Designing an antibody Fv against a bacterial glutaredoxin domain

The target is a bacterial glutaredoxin domain-containing protein: MKHIIVYVKTGCPWCIGVTNLLKEKGVAHEERNVTQNKAFMDEMVQKSGQSKAPTLDIDGHILADSDKEQVAAYLGL

The starting Fv, numbered sequentially along each chain, is: VH: QVQLVQSGAEVKKPGASVKVSCKAFGYDDDYDDTHWVRQAPGQGLEWVGWIMVDYGITNYAQKFQGRVTMTRDTSISTAYMELSRLRSDDTAVYYCARDTDFGDAIDIWGQGTMVTVSS VL: DIQMTQSPSSVSASVGDRVTIACRASESIRKELNWYQQRPGKAPQLLIYAVEILHSGVPSRFSGSGSGTDFTLTINSLQPEDFATYYCQQDAKARTTFGGGTKLEIK

The predicted pose of the binder on its target:
């Protein structure tokens, strides 16, 4: 089982697309909202070198500034 | 919303450096990437780079690597762009600009700073 | 870096006309394409982001379409305030790039 963290911003359409994809495919994940939590923003920037969401941490592999098509391709969904 | 106010026009000789400032005002505190975009007279827009003001992390267009430095002073909400070894083709209006809340586009632009490089 | 090619470089049109401006990316940028309007002597202003989403306050006569490498900005029923230069911009890479611009002039 993969450990997936999804860094999201409140109201972000690409973030919603990614989280909906993961839910529809039954892929367990943790959402971390960077808009509401500075510590999560710090984490996302540290991991990706960017401030763009969504950013995924998939067992330590970082997909920065992503969308549902990139996430599906990486995960083989 | 956020307003960006830039320093005044500069006239420089070839070989000099210029440092343009960009001060942010407003009540939108979330996302803080500051872009620098220039426009030579009668020409299109050219991205120079960005700085994440809160973090000091920078990314420069390949063309400007080694000649541009972007810095900030968070105590006065100000970003800076310094361009060194100026040449006549660096004559342009230099804009600072800020991303949207989602980082998906540039939506707030400063008024621009004219930098003229002439002998 | 991704190169963005706009066409035409300029277009003459009349108030009330429908105008279409094209933008092509040198590689797929999926839907990471923005449009900007720049009136003479002014800073650029965001018009459309994510190909087709109108920025706040942008009139509905503006629309965008496309995906991958080929994108279009359409202005229906051109108004006097629409005479400006339009730029596309890719945001698919950390190093963003702009198209060369399309100047829309009054006929």
């Amino acid at each position: 089982m993969k450990h997936i963290i999804v860094y999201v911003k409140t109201g972000c359409p690409w973030c919603i697309g990614v989280t909906n994809l993961l839910k529809e495919k039954g892929v367990a994940h943790e959402e971390r909202n960077v808009t509401q939590n500075k510590a999560f923003m710090d984490e996302m920037v540290q991991k990706s070198g960017q401030s763009k969401a969504p950013t995924l941490d998939i067992d330590g592999h970082i997909l920065a500034d992503s969308d549902k098509e990139q996430v599906a391709a990486y995960l083989g969904l | 919303q956020v307003q960006l106010v830039q320093s005044g026009a500069e006239v420089k000789k070839p070989g000099a450096s210029v440092k343009v400032s960009c001060k942010a005002f407003g009540y939108d505190d979330d996302y803080d990437d500051t872009h620098w975009v220039r426009q030579a007279p009668g020409q299109g827009l050219e991205w120079v780079g960005w700085i994440m003001v809160d973090y000091g992390i920078t990314n420069y267009a390949q063309k400007f690597q080694g000649r541009v430095t972007m810095t900030r002073d968070t105590s006065i909400s100000t970003a800076y762009m310094e361009l060194s070894r100026l040449r006549s083709d660096d004559t342009a209006v230099y804009y600072c600009a800020r991303d949207t809340d989602f980082g998906d586009a540039i939506d707030i632009w400063g008024q621009g700073t004219m930098v003229t490089v002439s002998s | 870096d991704i190169q963005m090619t706009q066409s035409p470089s300029s277009v003459s049109a009349s108030v009330g006309d429908r105008v279409t401006i094209a933008c092509r990316a040198s590689e797929s940028i999926r839907k990471e394409l923005n449009w900007y309007q720049q009136r003479p002597g002014k800073a650029p202003q965001l018009l459309i982001y994510a190909v087709e989403i109108l920025h706040s306050g942008v009139p509905s006569r503006f629309s965008g379409s496309g995906s991958g490498t080929d994108f279009t900005l359409t202005i229906n029923s051109l108004q006097p305030e629409d005479f400006a230069t339009y730029y596309c911009q890719q945001d698919a890479k950390a190093r963003t790039t702009f198209g060369g611009g399309t100047k829309l002039e009054i006929k």

Every structure and outcome here is a computed prediction, untested by experiment.

What happens with heavy-chain F102->M + light-chain R30->K, when the phenylalanine rests on the target's G11, C12 and P13, and the arginine salt-bridges its D67 and hydrogen-bonds to its Q70? Predicted affinity falls, and the starting design remains the incumbent, the best so far. The variant cannot be placed reliably on the target, so we can only suspect that the ring, the arginine or both are missed.

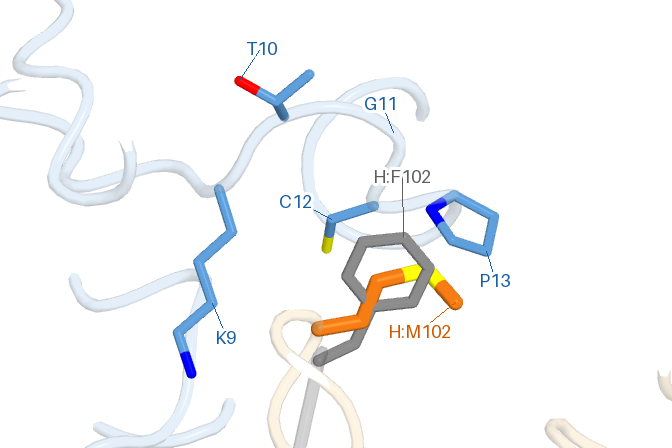
Heavy-chain F102->M beside target K9 to P13, with the old side chain gray, the new one orange and target residues blue. These views use one predicted model apiece and draw its polar contacts as dashes; only those that persist from model to model count as bonds in the text.

How about heavy-chain Y55->N + light-chain Y49->F? Heavy-chain Y55 hydrogen-bonds to the target's D42 and lies against D42 and V45, while the light-chain framework tyrosine has no lasting contact. The calculation strongly disfavors the pair. No dependable binding arrangement emerges, but losing the tyrosine that meets the target's helix seems the likelier cause.

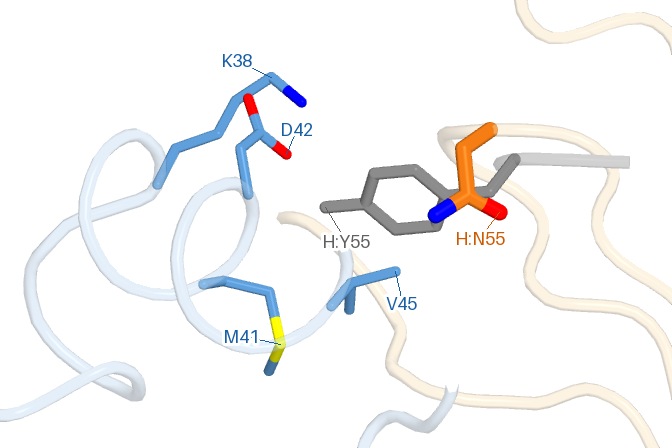
Heavy-chain Y55->N near target K38, M41, D42 and V45.

Does heavy-chain D104->I + light-chain A92->E change anything, given that the aspartate leans on target W14 and the alanine grazes target D65? Predicted affinity is about the same, so the incumbent stays. Isoleucine also meets W14, the glutamate finds no partner, and new light-chain contacts elsewhere bring no evident net benefit.

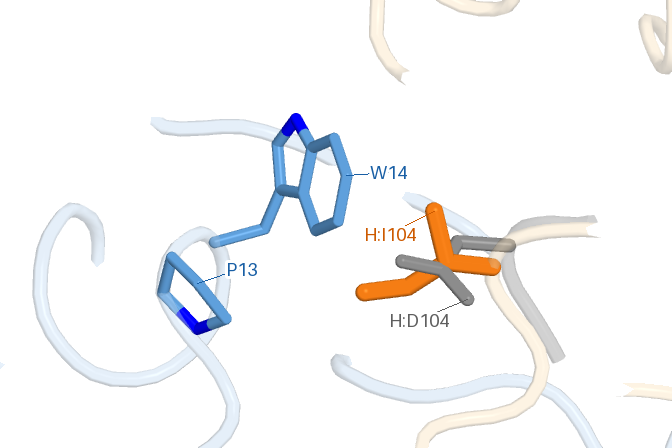
Heavy-chain D104->I beside target P13 and W14.

What should we expect from heavy-chain D101->W + light-chain K31->H? The aspartate has a backbone hydrogen bond with target K9, and the lysine has no regular partner. The modelled interface improves, and this variant becomes the incumbent. The tryptophan only brushes target K9, T10 and T35, whereas the histidine nestles against target W14 and D67 and hydrogen-bonds to both. A polar ring plausibly suits that aromatic and acidic patch, though neither replacement is tested alone.

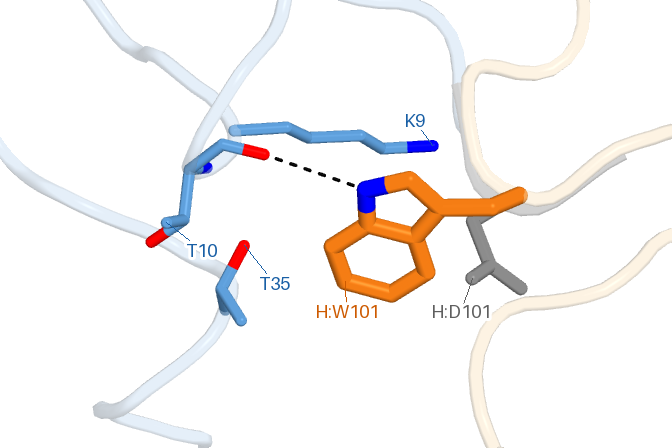
Heavy-chain D101->W near target K9, T10 and T35.

What does heavy-chain Y55->F do, removing only the hydroxyl that bonds to target D42? It is predicted to impair binding. The ring still covers target D42 and V45, but the hydrogen bond is gone, and light-chain H31 lets go of target D67. The hydroxyl appears to supply something that packing alone cannot.

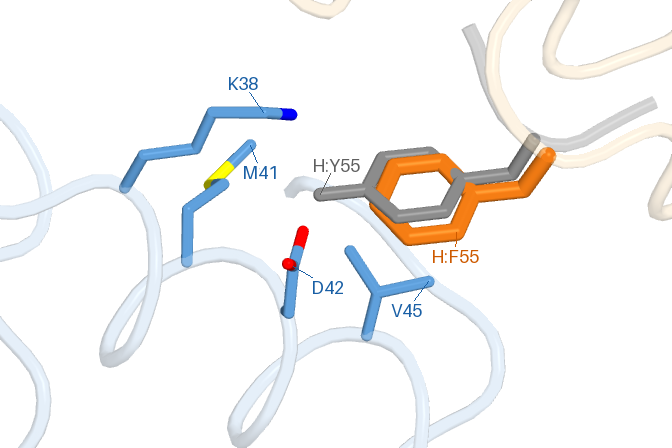
Heavy-chain Y55->F beside target K38, M41, D42 and V45.

And heavy-chain D33->A, where the aspartate hydrogen-bonds to target S51? The modelled interface deteriorates. Alanine scarcely reaches S51, and its methyl group cannot accept a hydrogen bond, which probably accounts for the loss.

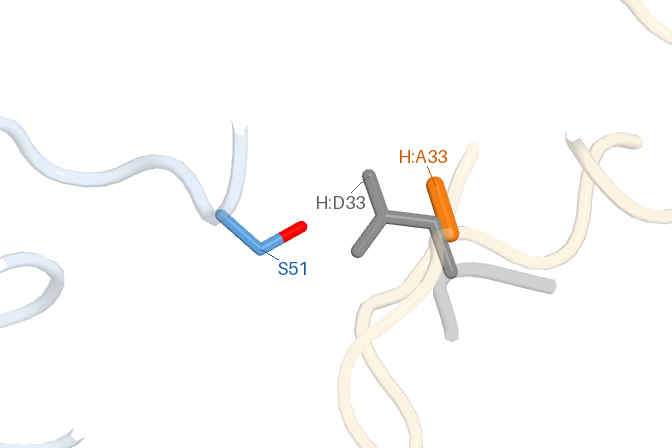
Heavy-chain D33->A next to target S51.

How does heavy-chain Y31->F + D54->L + G103->M + D104->I fare? In the incumbent, Y31 sits on target M41, D54 has no stable contact, G103 skims target K9 and K52, and D104 meets target W14. The variant is disfavored by the calculation. Phenylalanine and isoleucine keep the old packing, leucine grazes target K38, and methionine engages nothing. Added hydrophobic surface apparently buys little here, but the contacts single out no culprit.

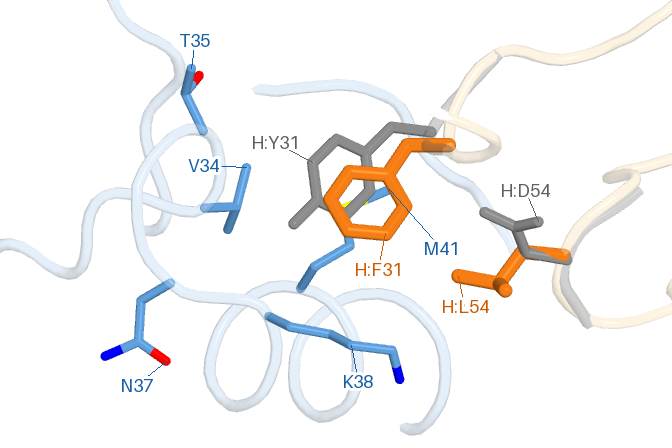
Heavy-chain Y31->F + D54->L near target T35, K38 and M41.

What comes of heavy-chain W101->M + F102->Q + D104->F + light-chain H31->W? On the target, the old tryptophan brushes K9, T10 and T35, the phenylalanine covers G11 to P13, the aspartate meets W14, and the histidine bonds to W14 and D67. Predicted affinity falls. Heavy-chain M101 makes no lasting contact, Q102 forms a backbone hydrogen bond with target K9, and F104 spreads over target C12 to W14. Light-chain W31 keeps the histidine's packing without its hydrogen bonds, a loss that may help outweigh the gains.

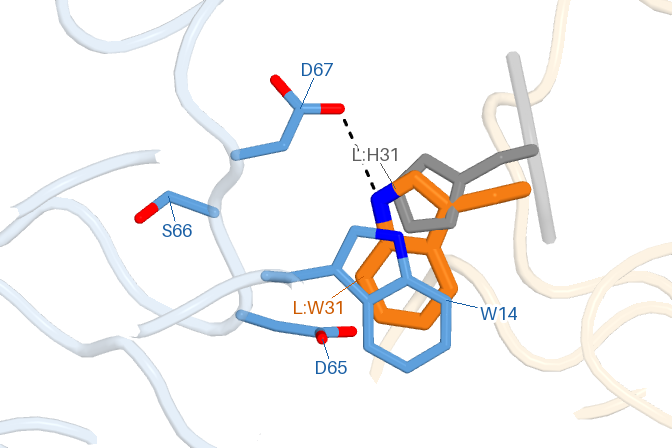
Light-chain H31->W beside target W14, D65, S66 and D67.

What does a charge reversal do at light-chain E32->K, where the glutamate lies close to target D65? Predicted affinity rises, and the lysine is carried forward. It forms a salt bridge with D65, so this lone replacement most likely works by turning repulsion between acids into attraction.

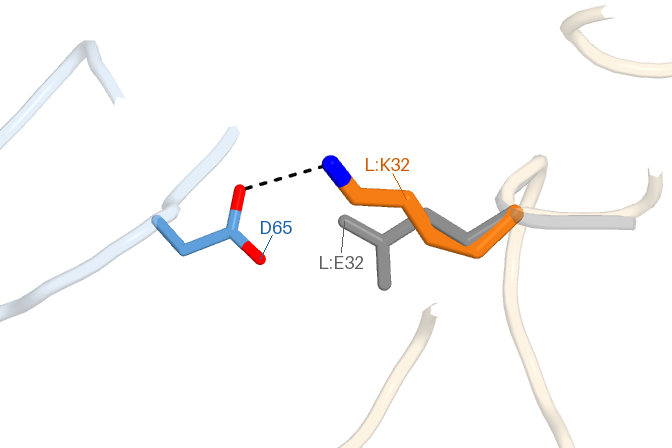
Light-chain E32->K next to target D65.

Where does heavy-chain M52->H + Y55->V + G103->Q + light-chain K32->H lead? The methionine lies against target V45, Q50 and S51, the tyrosine bonds to target K38 and D42, the glycine's backbone bonds to target K52, and the lysine pairs with target D65. The modelled interface deteriorates sharply. The binder shifts, with heavy-chain H52 on target M41 and V45, heavy-chain V55 on target D42 and Q46, and the glutamine unengaged. Light-chain H32 offers D65 a hydrogen bond in place of the salt bridge. The new contacts apparently cannot repay the polar interactions surrendered.

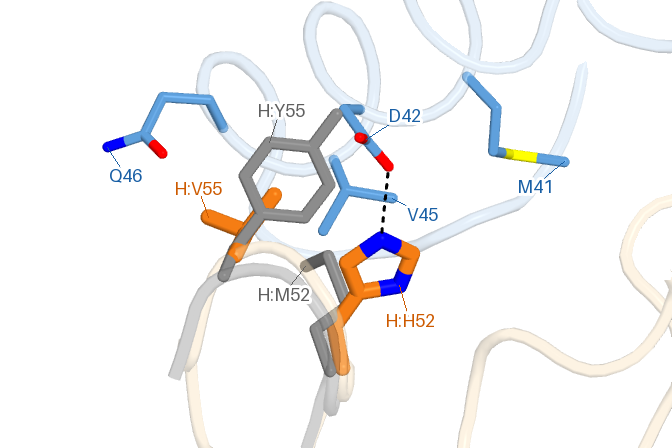
Heavy-chain Y55->V + M52->H near target M41, D42, V45 and Q46, with the old binder laid onto the new pose.

Does heavy-chain W101->L matter, now that the tryptophan rests on target T35? Predicted binding is essentially unchanged, and tryptophan stays. Leucine just reaches target K9, while heavy-chain Y31 gains a backbone bond with target S51 and light-chain A50 leaves target W14. The large ring seems dispensable in this setting.

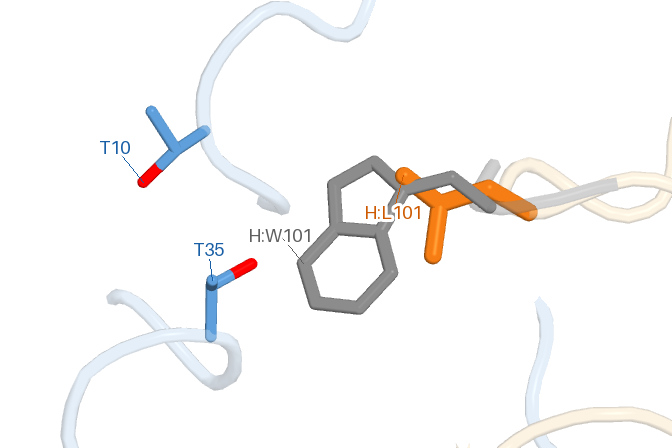
Heavy-chain W101->L beside target T10 and T35.

What of heavy-chain M52->I + G103->T + D104->Y + light-chain A94->K? The methionine touches target V45, Q50 and S51, the glycine bonds to target K52, the aspartate meets target W14, and the alanine is unengaged. The calculation favors this variant, making it the incumbent. On the target, isoleucine keeps Q50 and S51, threonine takes over W14, and lysine reaches Q50. Tyrosine lies along K52 and hydrogen-bonds to K9 and the A53 backbone, although heavy-chain Y55 loses its bond to target K38. The new tyrosine's reach and hydroxyl may help, but the credit belongs to the set.

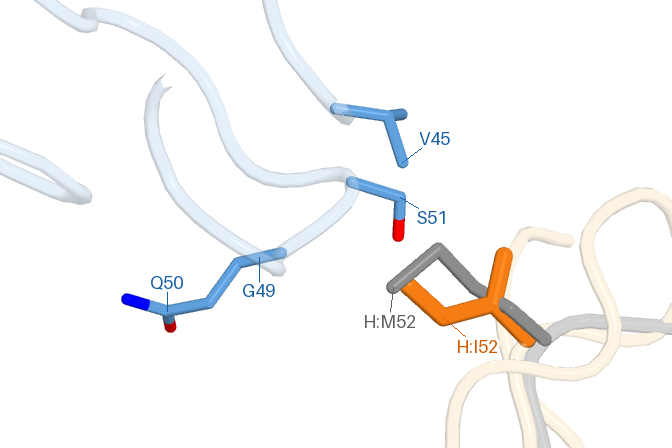
Heavy-chain M52->I near target V45, G49, Q50 and S51.

Which way does heavy-chain F102->L + light-chain I53->F go, with the old phenylalanine on target G11 to P13 and the isoleucine out of contact? The pair is predicted to improve binding, and both are kept. Leucine settles against target K9, G11 and C12, heavy-chain W101 now reaches target M41, and light-chain F53 stays clear of the target. A better seating of the heavy-chain loop is a reasonable guess, though an indirect light-chain effect remains possible.

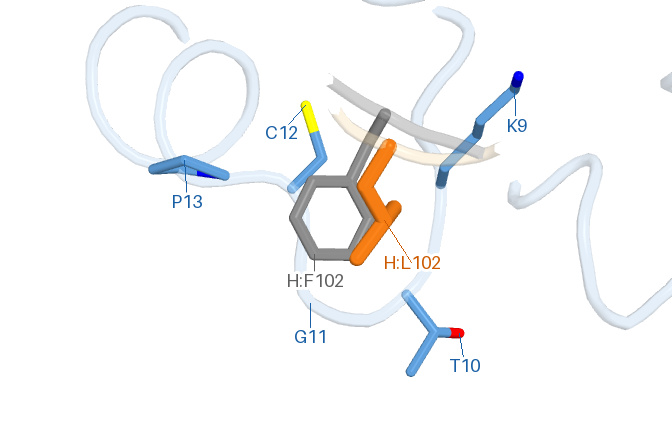
Heavy-chain F102->L beside target K9 to P13.

What follows from heavy-chain Y55->F + light-chain R95->P? The tyrosine once more bonds to target K38 and D42, and the arginine has no persistent target contact. Predicted affinity falls steeply. Phenylalanine keeps the packing but not the bonds, heavy-chain D32 loses its links to target K9 and S51, and heavy-chain I52 leaves S51. Removing the hydroxyl is already disfavored alone, and proline, itself out of contact, may add to the cost by reshaping its loop.

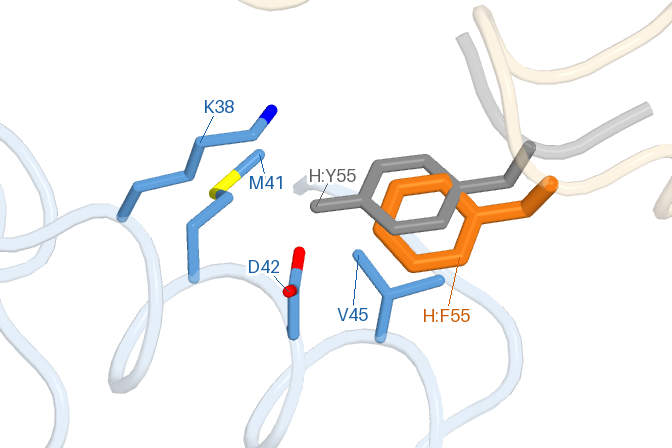
Heavy-chain Y55->F near target K38, M41, D42 and V45.

How will heavy-chain I52->Q + L102->Q + light-chain H31->E + K94->T turn out? On the target, the isoleucine covers Q50 and S51, the leucine K9, G11 and C12, the histidine W14 and D67, and the lysine Q50. The variant is heavily disfavored by the calculation. Heavy-chain Q52 retains only target S51, the threonine hardly meets Q50, and heavy-chain Q102 and light-chain E31 disengage. Lost packing and an acid placed near target D67 probably both contribute.

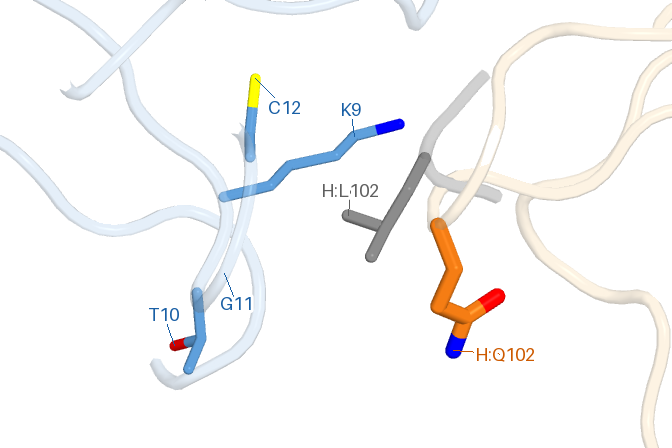
Heavy-chain L102->Q beside target K9 to C12.

Can heavy-chain T100->N have an effect from a loop position with no regular target contact? Predicted affinity holds level, and threonine remains. Asparagine finds no partner either, and light-chain R30 loses a bond to the target's D65 backbone at no apparent cost.

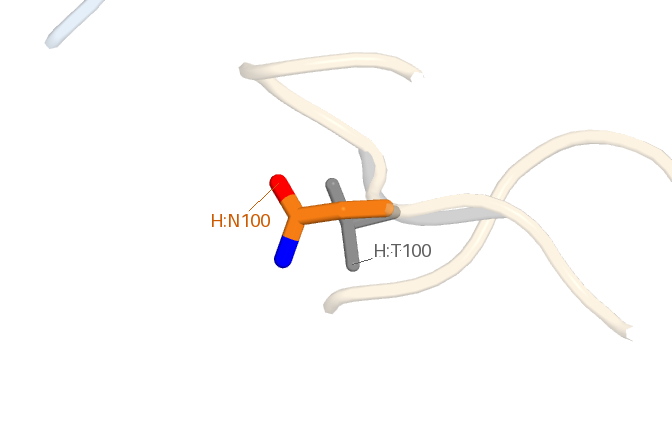
Heavy-chain T100->N, with no target residue close enough to draw.

What about heavy-chain D32->R + I52->L + L102->F + light-chain R30->L? The aspartate salt-bridges target K9 and bonds to target S51, the isoleucine and leucine sit as just described, and the arginine holds target D65, D67 and Q70. Together they are predicted to impair binding. Heavy-chain L52 lies on target V45 and S51, and the phenylalanine adds target P13, but heavy-chain R32 is unpaired and light-chain L30 merely rests on Q70. Packing presumably fails to make up for the missing salt bridges.

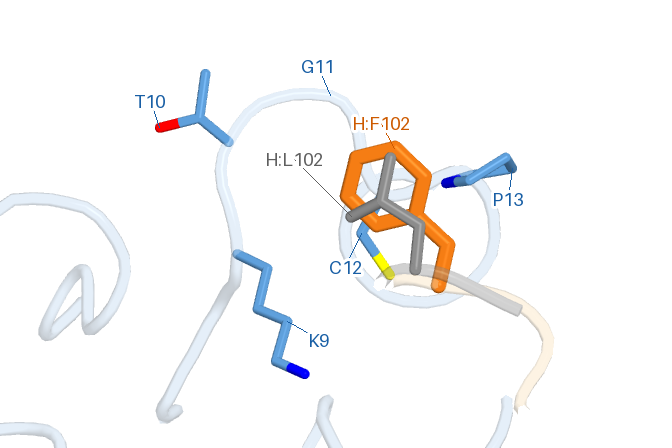
Heavy-chain L102->F near target K9 to P13.

What results from heavy-chain W101->G + L102->T + light-chain H31->K + K94->Y? On the target, the tryptophan now spans K9, T35 and M41, the leucine covers K9, G11 and C12, the histidine holds W14 and D67, and the lysine meets Q50. The modelled interface deteriorates greatly. Glycine keeps only a backbone bond with K9, threonine touches only G11, the new lysine grazes W14, and tyrosine preserves the Q50 contact. Thinner loop packing and the histidine's absence are the likely causes.

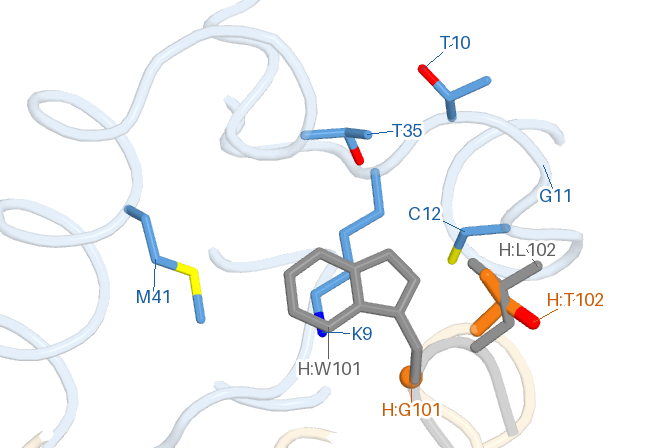
Heavy-chain L102->T + W101->G beside target K9 to C12, T35 and M41.

The best design overall carries heavy-chain M52->I + D101->W + F102->L + G103->T + D104->Y + light-chain K31->H + E32->K + I53->F + A94->K. Its interface is modelled with confidence, and its predicted binding is far better than the starting design's.

Its sequence is: VH: QVQLVQSGAEVKKPGASVKVSCKAFGYDDDYDDTHWVRQAPGQGLEWVGWIIVDYGITNYAQKFQGRVTMTRDTSISTAYMELSRLRSDDTAVYYCARDTWLTYAIDIWGQGTMVTVSS VL: DIQMTQSPSSVSASVGDRVTIACRASESIRHKLNWYQQRPGKAPQLLIYAVEFLHSGVPSRFSGSGSGTDFTLTINSLQPEDFATYYCQQDAKKRTTFGGGTKLEIK

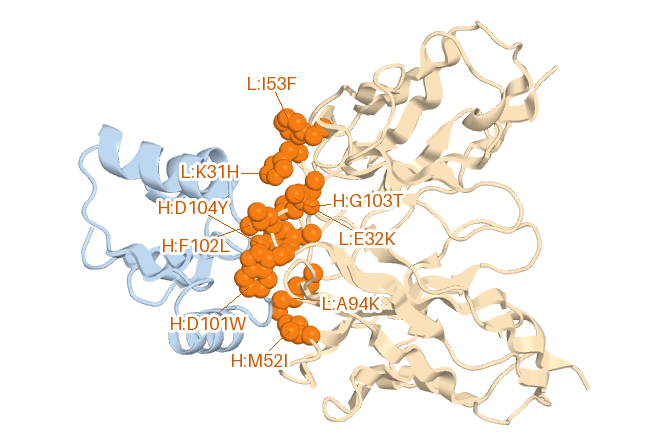
The whole final complex, with the target pale blue, the binder pale orange and side chains that differ from the start as orange spheres.

What, then, does this target want? Opposite its acidic D65 and D67, the predictions favor positive charge and hydrogen bonding from light-chain R30, H31 and K32, with the histidine ring also against target W14. The case for lysine over glutamate at light-chain 32 is especially clear, since that replacement is made alone. Opposite the target's K9 and K52, the favored design has acids, heavy-chain D32 and light-chain D91.

Single replacements also support heavy-chain Y55, with its hydroxyl toward target D42, and heavy-chain D33 facing target S51. Evidence from combinations favors heavy-chain I52 and light-chain K94 around target Q50, heavy-chain W101 and L102 as hydrophobic cover around target K9, heavy-chain T103 on target W14, and heavy-chain Y104 reaching target K9, K52 and A53.

The predictions argue against acids at light-chain 31 or 32, against small or polar side chains at heavy-chain 102 in the combinations tried, and against trading hydrogen bonds or salt bridges for hydrophobic bulk alone.